The target is a pectinesterase inhibitor domain-containing protein from Glycine subgen. Soja. Its binding site is mostly helical, with a loop bearing S37, V38 and N39 toward one end and the aromatic pair F147 and F149 toward the other. Nonpolar side chains such as V134 and I156 lie between them.

Target sequence: MNSLTLFLSFCLILITNSPSLTNANGSDLISQICKASVNQNECTDILTAYPRIMHANNFFELAEAILQLSLYKAIEGQKFLRTLMKSENVPAIAQCANSDYESVITAYKSALSKLKDDPKTAKHYARDAGNGPVSCETALAATTVYFNFEISNLNIQMGSLSYIATLVIDKLII

The starting design is a 66-residue minibinder: VRDDDDDDDDDDEDSRKEQRKFLKKLFKALFKQLKPYKKNGGDVKAFLKSHGFDIDELFEEVLEEL

This is the structural model for those sequences.
Amino acid sequence: MNSLTLFLSFCLILITNSPSLTNANGSDLISQICKASVNQNECTDILTAYPRIMHANNFFELAEAILQLSLYKAIEGQKFLRTLMKSENVPAIAQCANSDYESVITAYKSALSKLKDDPKTAKHYARDAGNGPVSCETALAATTVYFNFEISNLNIQMGSLSYIATLVIDKLII
Amino acid sequence: VRDDDDDDDDDDEDSRKEQRKFLKKLFKALFKQLKPYKKNGGDVKAFLKSHGFDIDELFEEVLEEL
């Protein structure tokens, strides 16, 4: 299949019918969730970057994909923080890595484990996951001689993911 | 059905208020770390934008508090 055929296929799907785009309803589901977010552009940018989220067919699949992404990013964030811990003599980084992000990881694992059978409890765990990034950033702010934008970007992204997860899980609660 | 819509609107506003509280805490902590950069003539707003932060009313509100 050449590039022209692929482009025409996408155009025809958008213009004439949308059975393939209906199965890629993730963009519509994402739009519904991100309308409820304080930062809609950030919400949309985060969620549309990941194919599993873009291809979710219902809110349960979307919630599971968002929690899995959030857990993955929390684990990678903790690894990054533990690396910095070894090269930076900043006690706040050790708190971020060993306490705050451990609690984030635990919360997302708990949310995933409850998502199917107890979405109300899953929502509480997803919300609790946002506490670690706030605690981490607050500890860093008390250390006025240290700045690392990568840590702050991680914290803001993880805080945003926590609230996005609560928005989508809320759709599963009757 | 209309009662469900009203309840849903109230829950959404409560959720946005809680999200705003968390974002405000994060922005305040971040701006405290960036005070030396700003004091040395750095453009905090441009710096954060170049790193993907969305500048909105909440961000501006917290920046004014610094």

Helix 1 of the binder runs along the site, while helix 2 and the following loop meet the region around target F149. All structures and binding effects described here are computed predictions, and none has been measured. Each step mutates the template, meaning the best design so far, and is compared with it.

## Step 1: F22Y

F22Y, in helix 1, comes out ahead in the prediction. The phenylalanine rests against target V134 and Y163. The tyrosine keeps the V134 contact, lies against target G130 and G159, and hydrogen bonds to the G130 backbone. Glycines leave the backbone accessible, so the added hydroxyl probably helps by anchoring the ring there. The mutation enters the template.

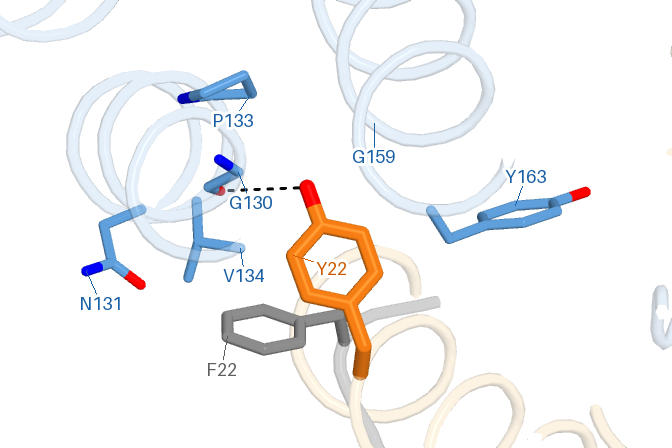
F22Y near target G130, V134, G159 and Y163, with the old side chain gray, the new one orange and target residues blue. Here and below, any dashes link polar atoms that lie close in one sampled model; the description keeps to bonds found in a majority of the models.

## Step 2: S15G+Q19R+Y37F

The prediction puts S15G+Q19R+Y37F, all in helix 1, far behind. In the template, binder S15 grazes target A36 and L167, binder Q19 hydrogen bonds to the backbone of target A36 and V38, and binder Y37 meets target F147. The variant cannot be placed reliably on the target, so its contacts are unknown. Glycine may weaken the helix, or arginine may fit the loop poorly, but the effects cannot be separated. None of the mutations is kept.

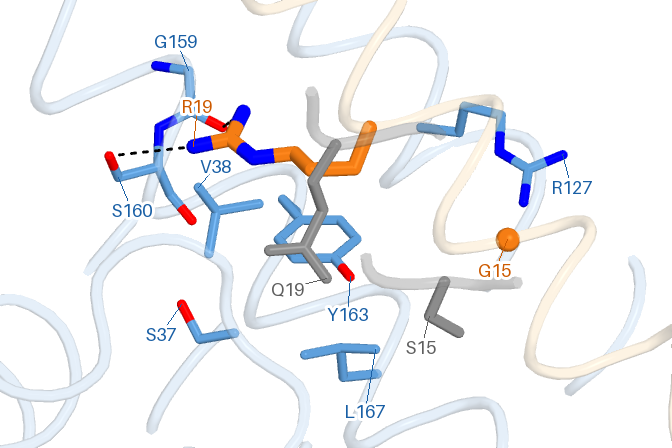
Q19R and S15G, with target residues including S37, V38, Y163 and L167.

## Step 3: A29L+D54N

With A29L+D54N, the design comes out ahead in the prediction. In helix 1, A29 reaches only target E137, whereas leucine also covers target T138 and A141. Binder loop residue 54 goes from no lasting contact to a light touch on target N39 and E42. Among other shifts, binder D56 gains a hydrogen bond to target N39 and binder L30 leaves target E137. Broader packing by leucine is a plausible cause, although neither mutation is tested alone. Both are carried forward.

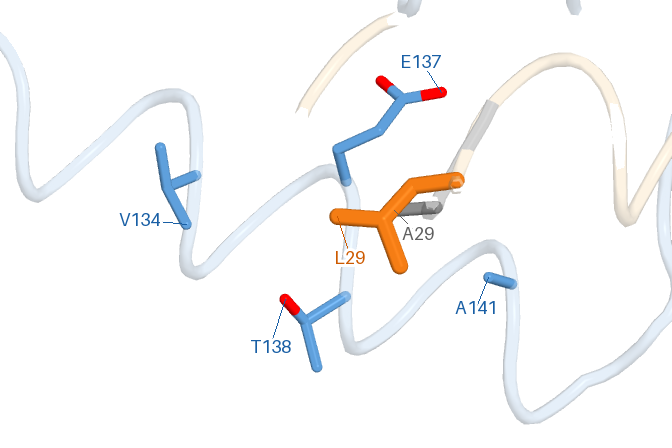
A29L beside target V134, E137, T138 and A141.

## Step 4: P36I

P36I comes out behind in the prediction and is dropped. This helix 1 proline has no persistent target contact. Isoleucine only brushes target F147, and binder F53 loses its contact with target S152. Replacing proline often favors a helix, but here it may shape the approach to helix 2 in a useful way.

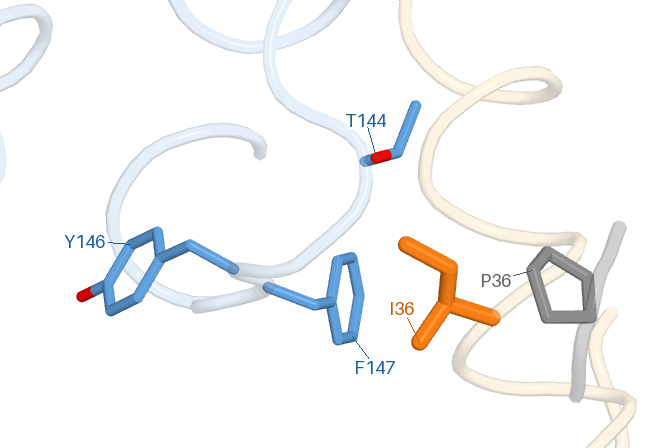
P36I near target T144, Y146 and F147.

## Step 5: R2D+L23M+D56S

R2D+L23M+D56S moves ahead of the template in the prediction. Binder position 2, in the N-terminal loop, stays off the target. In helix 1, L23 skims target S160, and methionine extends this light contact to target I156 and G159. Serine at loop position 56 gives up the hydrogen bond to target N39, and binder F53 loses target S152 and N153. Flexible methionine may suit the surface better, but the contacts do not clearly explain the gain. All three mutations join the template.

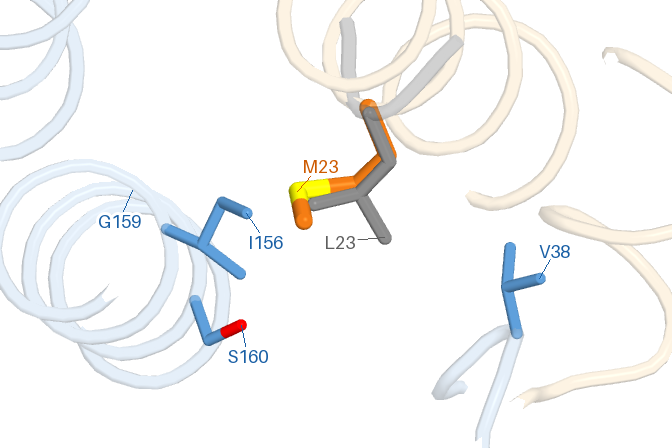
L23M with target V38, I156, G159 and S160.

## Step 6: D8L+L66F

D8L+L66F comes out about level in the prediction and is not adopted. Both positions lie in binder loops and make no stable target contact before or after. Binder R20 replaces R16 against target V38, and binder F47 loses target F149. Nonpolar bulk away from the interface appears to offer little.

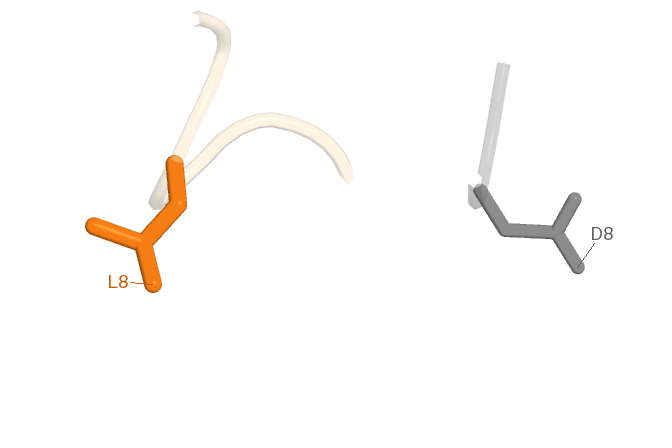
D8L, with the old binder overlaid on the new pose and no target residue close enough to draw.

## Step 7: Y22W

Y22W falls far behind in the prediction, so tyrosine stays. Tryptophan still lies against target G130, V134 and G159, but lacks the hydrogen bond to the G130 backbone. Further along helix 1, Q33 trades its hydrogen bond to target E137 for one to the target L140 backbone, and binder L30 loses target F147. Together with step 1, this suggests that the tyrosine hydroxyl matters and that a larger ring may displace the helix.

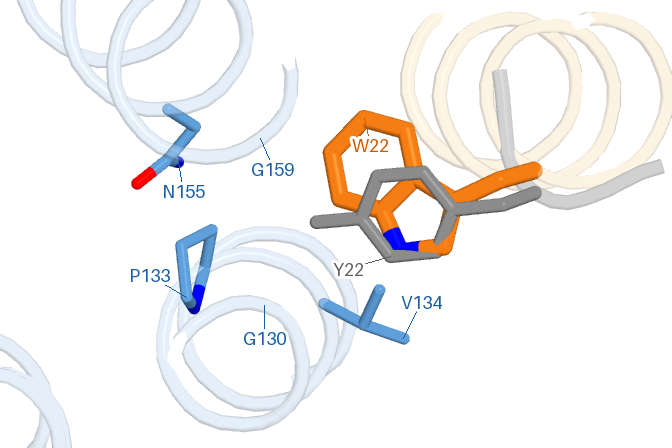
Y22W among target G130, P133, V134, N155 and G159.

## Step 8: F47A

The prediction is essentially unchanged by F47A, in helix 2. Phenylalanine contacts target F147 and F149, while alanine retains only F149. Binder L34 and F53 pick up contacts nearby, although binder L29 and K32 lose target A141. Neighboring side chains seem to compensate for the missing ring. The template keeps F47.

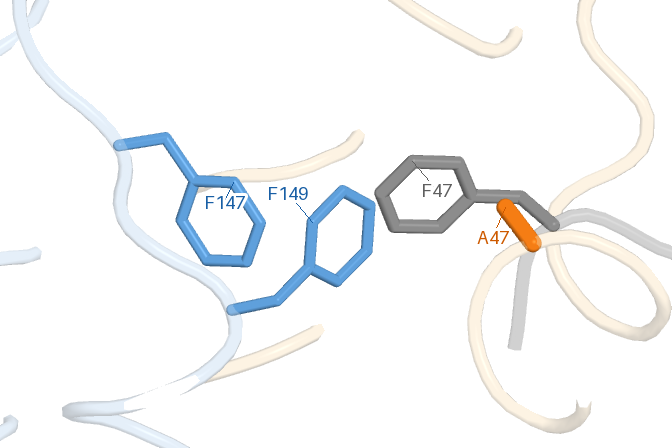
F47A opposite target F147 and F149.

## Step 9: Q19M+F47A+H51N

Combined, Q19M+F47A+H51N comes out behind in the prediction and is set aside. Methionine sits against target S37, V38 and Y163 but cannot reproduce the glutamine's hydrogen bond to the V38 backbone. In helix 2, A47 and N51 both still meet target F149, though position 47 loses target F147. Since F47A alone is neutral, suspicion falls on the other mutations or their combination, particularly on the missing hydrogen bond.

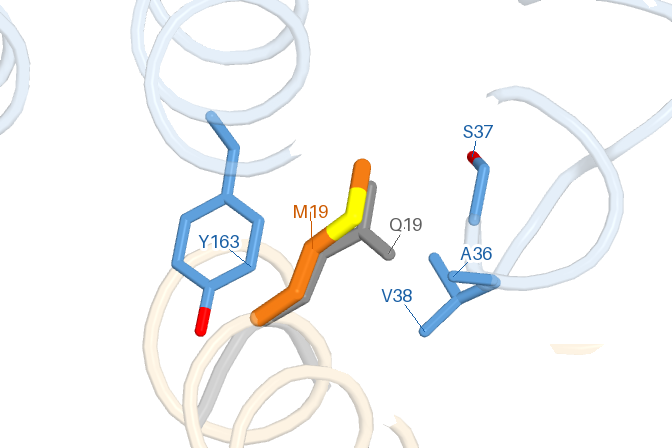
Q19M beside target A36, S37, V38 and Y163.

## Step 10: F27Y

F27Y, in helix 1, finishes roughly even with the template in the prediction. Either ring rests on target I156, so the hydroxyl appears to be tolerated. Binder Q19 gains a hydrogen bond to target S37 and binder S56 settles against target N39, without a net benefit. F27 is retained.

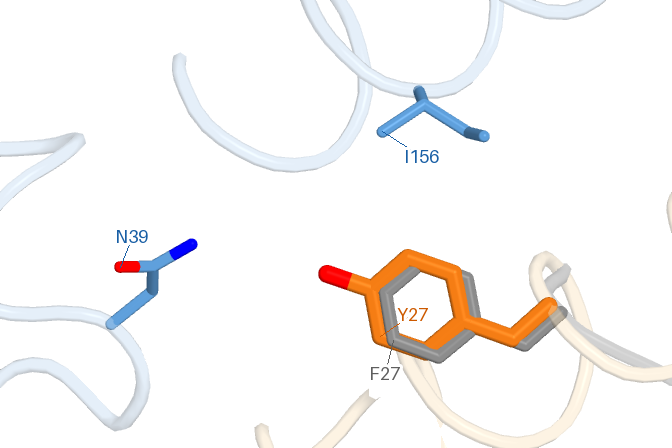
F27Y with target N39 and I156.

## Step 11: Q19M+H51N

Q19M+H51N comes out far behind in the prediction and is discarded. Methionine again contacts the target loop without bonding to its backbone. Binder N51 leaves target F149 and only grazes target N153, while binder L30 and Q33 both lose target F147. The contacts do not establish why this pair fares worse than it does with F47A added.

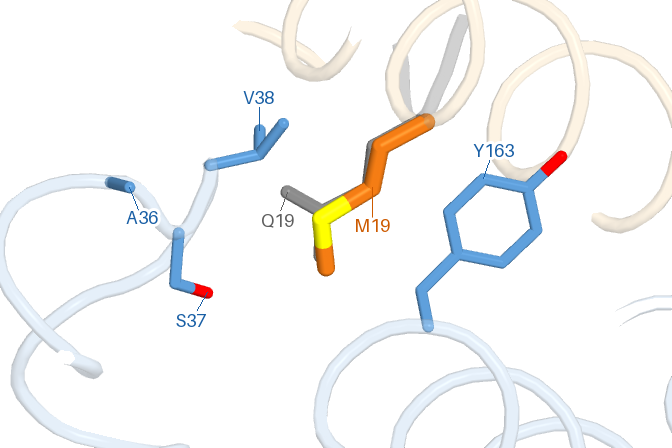
Q19M and the neighboring target residues A36, S37, V38 and Y163.

## Step 12: Q19M

On its own, Q19M lands far behind in the prediction. Contact with target V38 and Y163 survives, but the backbone hydrogen bond is gone. Target V38 also loses binder R16 while gaining binder L58. Methionine is close to glutamine in size, which points to the amide as the important feature. This mutation alone is enough for a large setback, and Q19 remains.

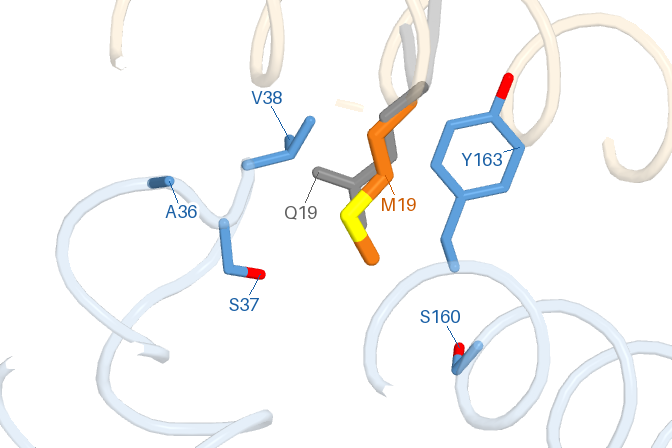
Q19M with target A36, S37, V38, S160 and Y163.

## Step 13: Q19L+F47Q

The prediction places Q19L+F47Q far behind, and neither is kept. Leucine retains only target Y163, losing both the packing and the hydrogen bond at target V38. Glutamine at binder position 47 disengages from target F147 and F149. Both ends of the interface lose contacts, so either mutation could contribute, though the result fits a need for the amide at position 19.

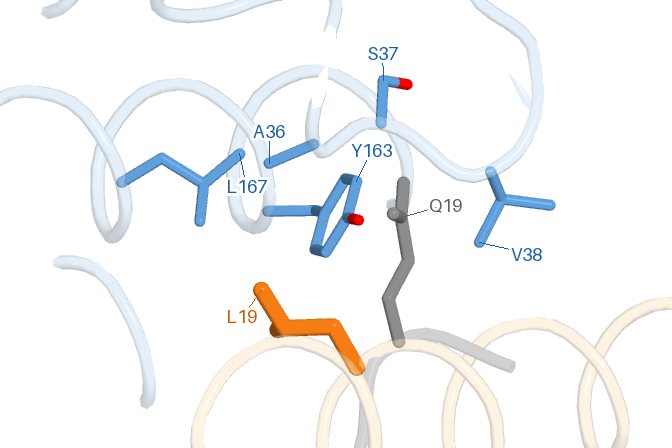
Q19L near target A36, S37, V38, Y163 and L167.

## Step 14: K39D+H51N

K39D+H51N is about level in the prediction, leaving the template as it is. Position 39 in helix 1 has no lasting target contact with either charge. Asparagine takes over the histidine's contact with target F149, although binder F47 loses its own. H51N thus appears tolerable here, supporting Q19M as the main liability in step 11.

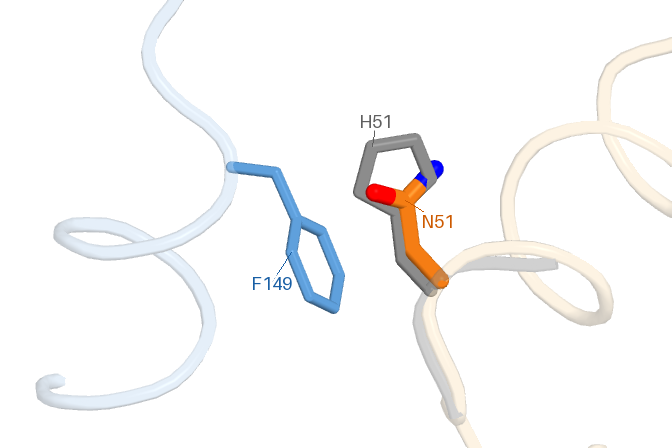
H51N next to target F149.

## Step 15: L34N

L34N leaves the design far behind in the prediction and is rejected. This helix 1 leucine lies against target F147, whereas asparagine finds no stable partner. Binder F53 also loses target F149, and new contacts form with target S152 and N153. A polar amide is probably a poor substitute for leucine beside the aromatic patch.

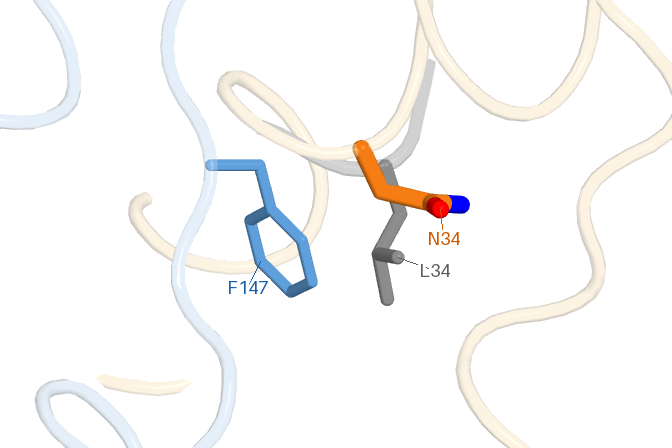
L34N beside target F147.

## Step 16: K28R

K28R makes no appreciable difference in the prediction and is not carried forward. Neither side chain at this helix 1 position engages the target, and the positive charge is conserved, which is consistent with the neutral result.

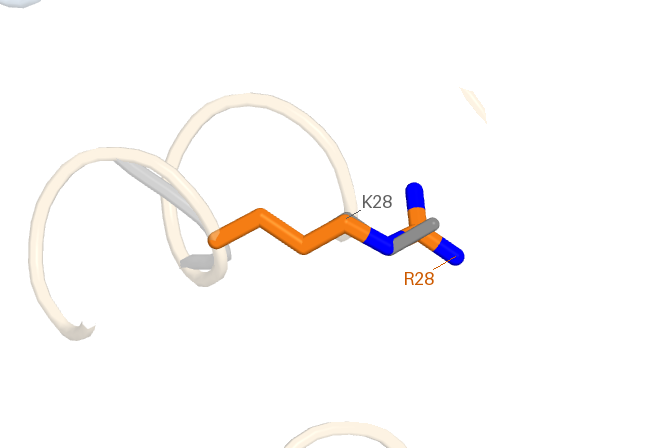
K28R, with no target residue near enough to be shown.

## Step 17: E18I+S56I

With E18I+S56I, the design comes out far behind in the prediction, and the template stands. Position 18 in helix 1 is off the target in both forms, and loop position 56 loses its faint contact with target N39. Binder R16 gains a hydrogen bond to the target A36 backbone. These changes do not explain so large a loss. The β-branched, nonpolar isoleucines may instead disturb the binder's own structure.

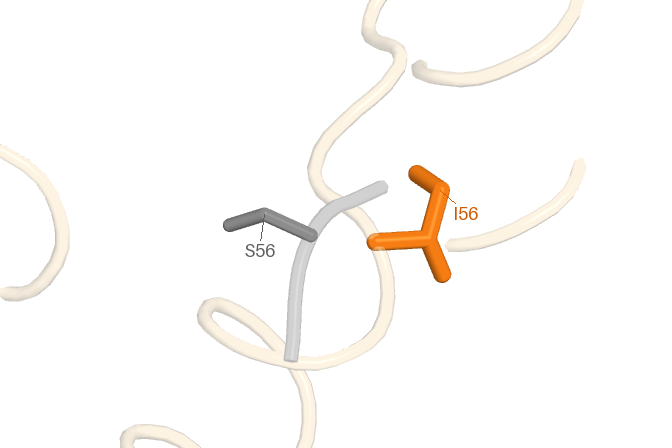
S56I, with the old binder superimposed on the new pose and no target residue within drawing range.

## Step 18: F27R

F27R ends up far behind in the prediction and is not retained. Arginine abandons the ring's contact with target I156. Binder L26 also loses that residue, and binder F47 loses target F147 and F149, despite some gains elsewhere. Given that tyrosine is tolerated, position 27 seems to need a largely nonpolar ring that supports the surrounding packing.

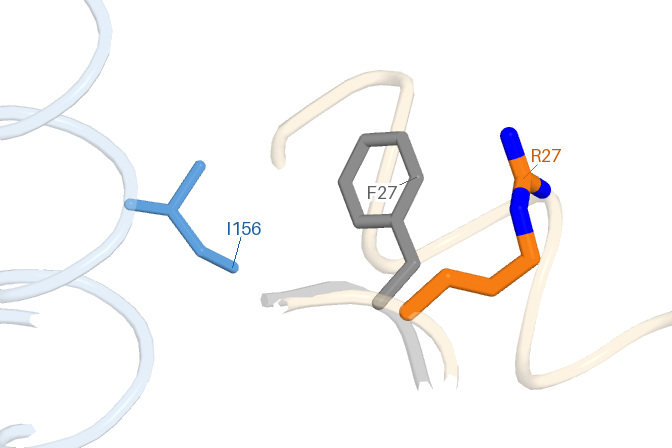
F27R near target I156.

## Step 19: Y37L+F47A+H51N

Y37L+F47A+H51N comes out behind in the prediction and is not adopted. Position 37 in helix 1 has no persistent target contact in either design. Binder A47 only brushes target F149, while N51 stays against it. Binder L26 and L29 lose target I156 and A141, respectively, although binder L34 and F53 gain contacts. Changes tolerated separately may add up to a cost, but an effect of Y37L cannot be excluded.

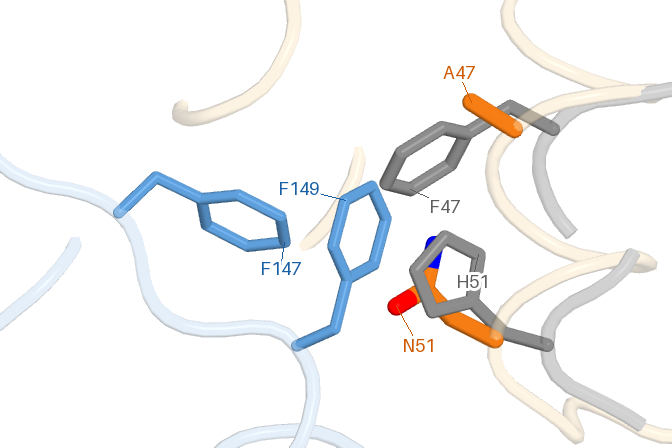
F47A and H51N with target F147 and F149.

## Final design and interface preferences

The best design is the template from step 5, which carries R2D+F22Y+L23M+A29L+D54N+D56S. It comes out far ahead of the starting design in the prediction, and its interface is modelled with confidence.

Final sequence: VDDDDDDDDDDDEDSRKEQRKYMKKLFKLLFKQLKPYKKNGGDVKAFLKSHGFNISELFEEVLEEL

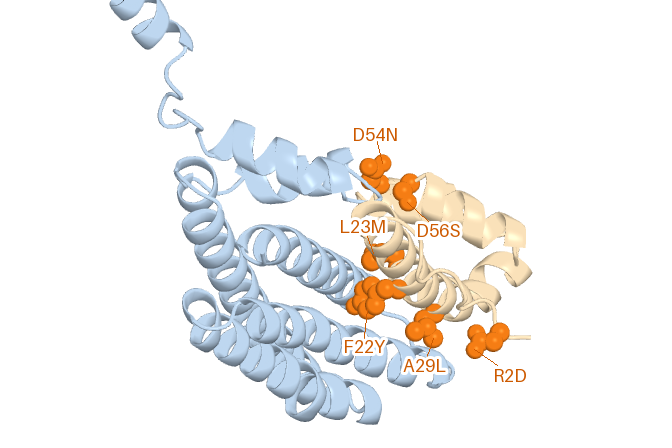
The final complex, with the target pale blue, the binder pale orange and side chains that differ from the start as orange spheres.

The predictions favor a helix that combines nonpolar packing with hydrogen bonds to the target backbone. Glutamine at binder position 19 bonds to target V38, and tyrosine at 22 bonds to target G130. Phenylalanine or tyrosine at 27 covers target I156, and leucine at 34 meets target F147. Leucine at 29 and methionine at 23 belong to favorable combinations, though neither is isolated. Binder L26, L30, Q33, L48 and F53 also line the modelled interface but are untested.

The predictions disfavor nonpolar replacements at binder position 19, tryptophan at 22, arginine at 27, asparagine at 34 and isoleucine at 36. Positions 47 and 51 each tolerate a smaller residue, but both variants that shrink them together, each with a further mutation, fall behind. Adding nonpolar side chains away from the interface brings no predicted gain in binding.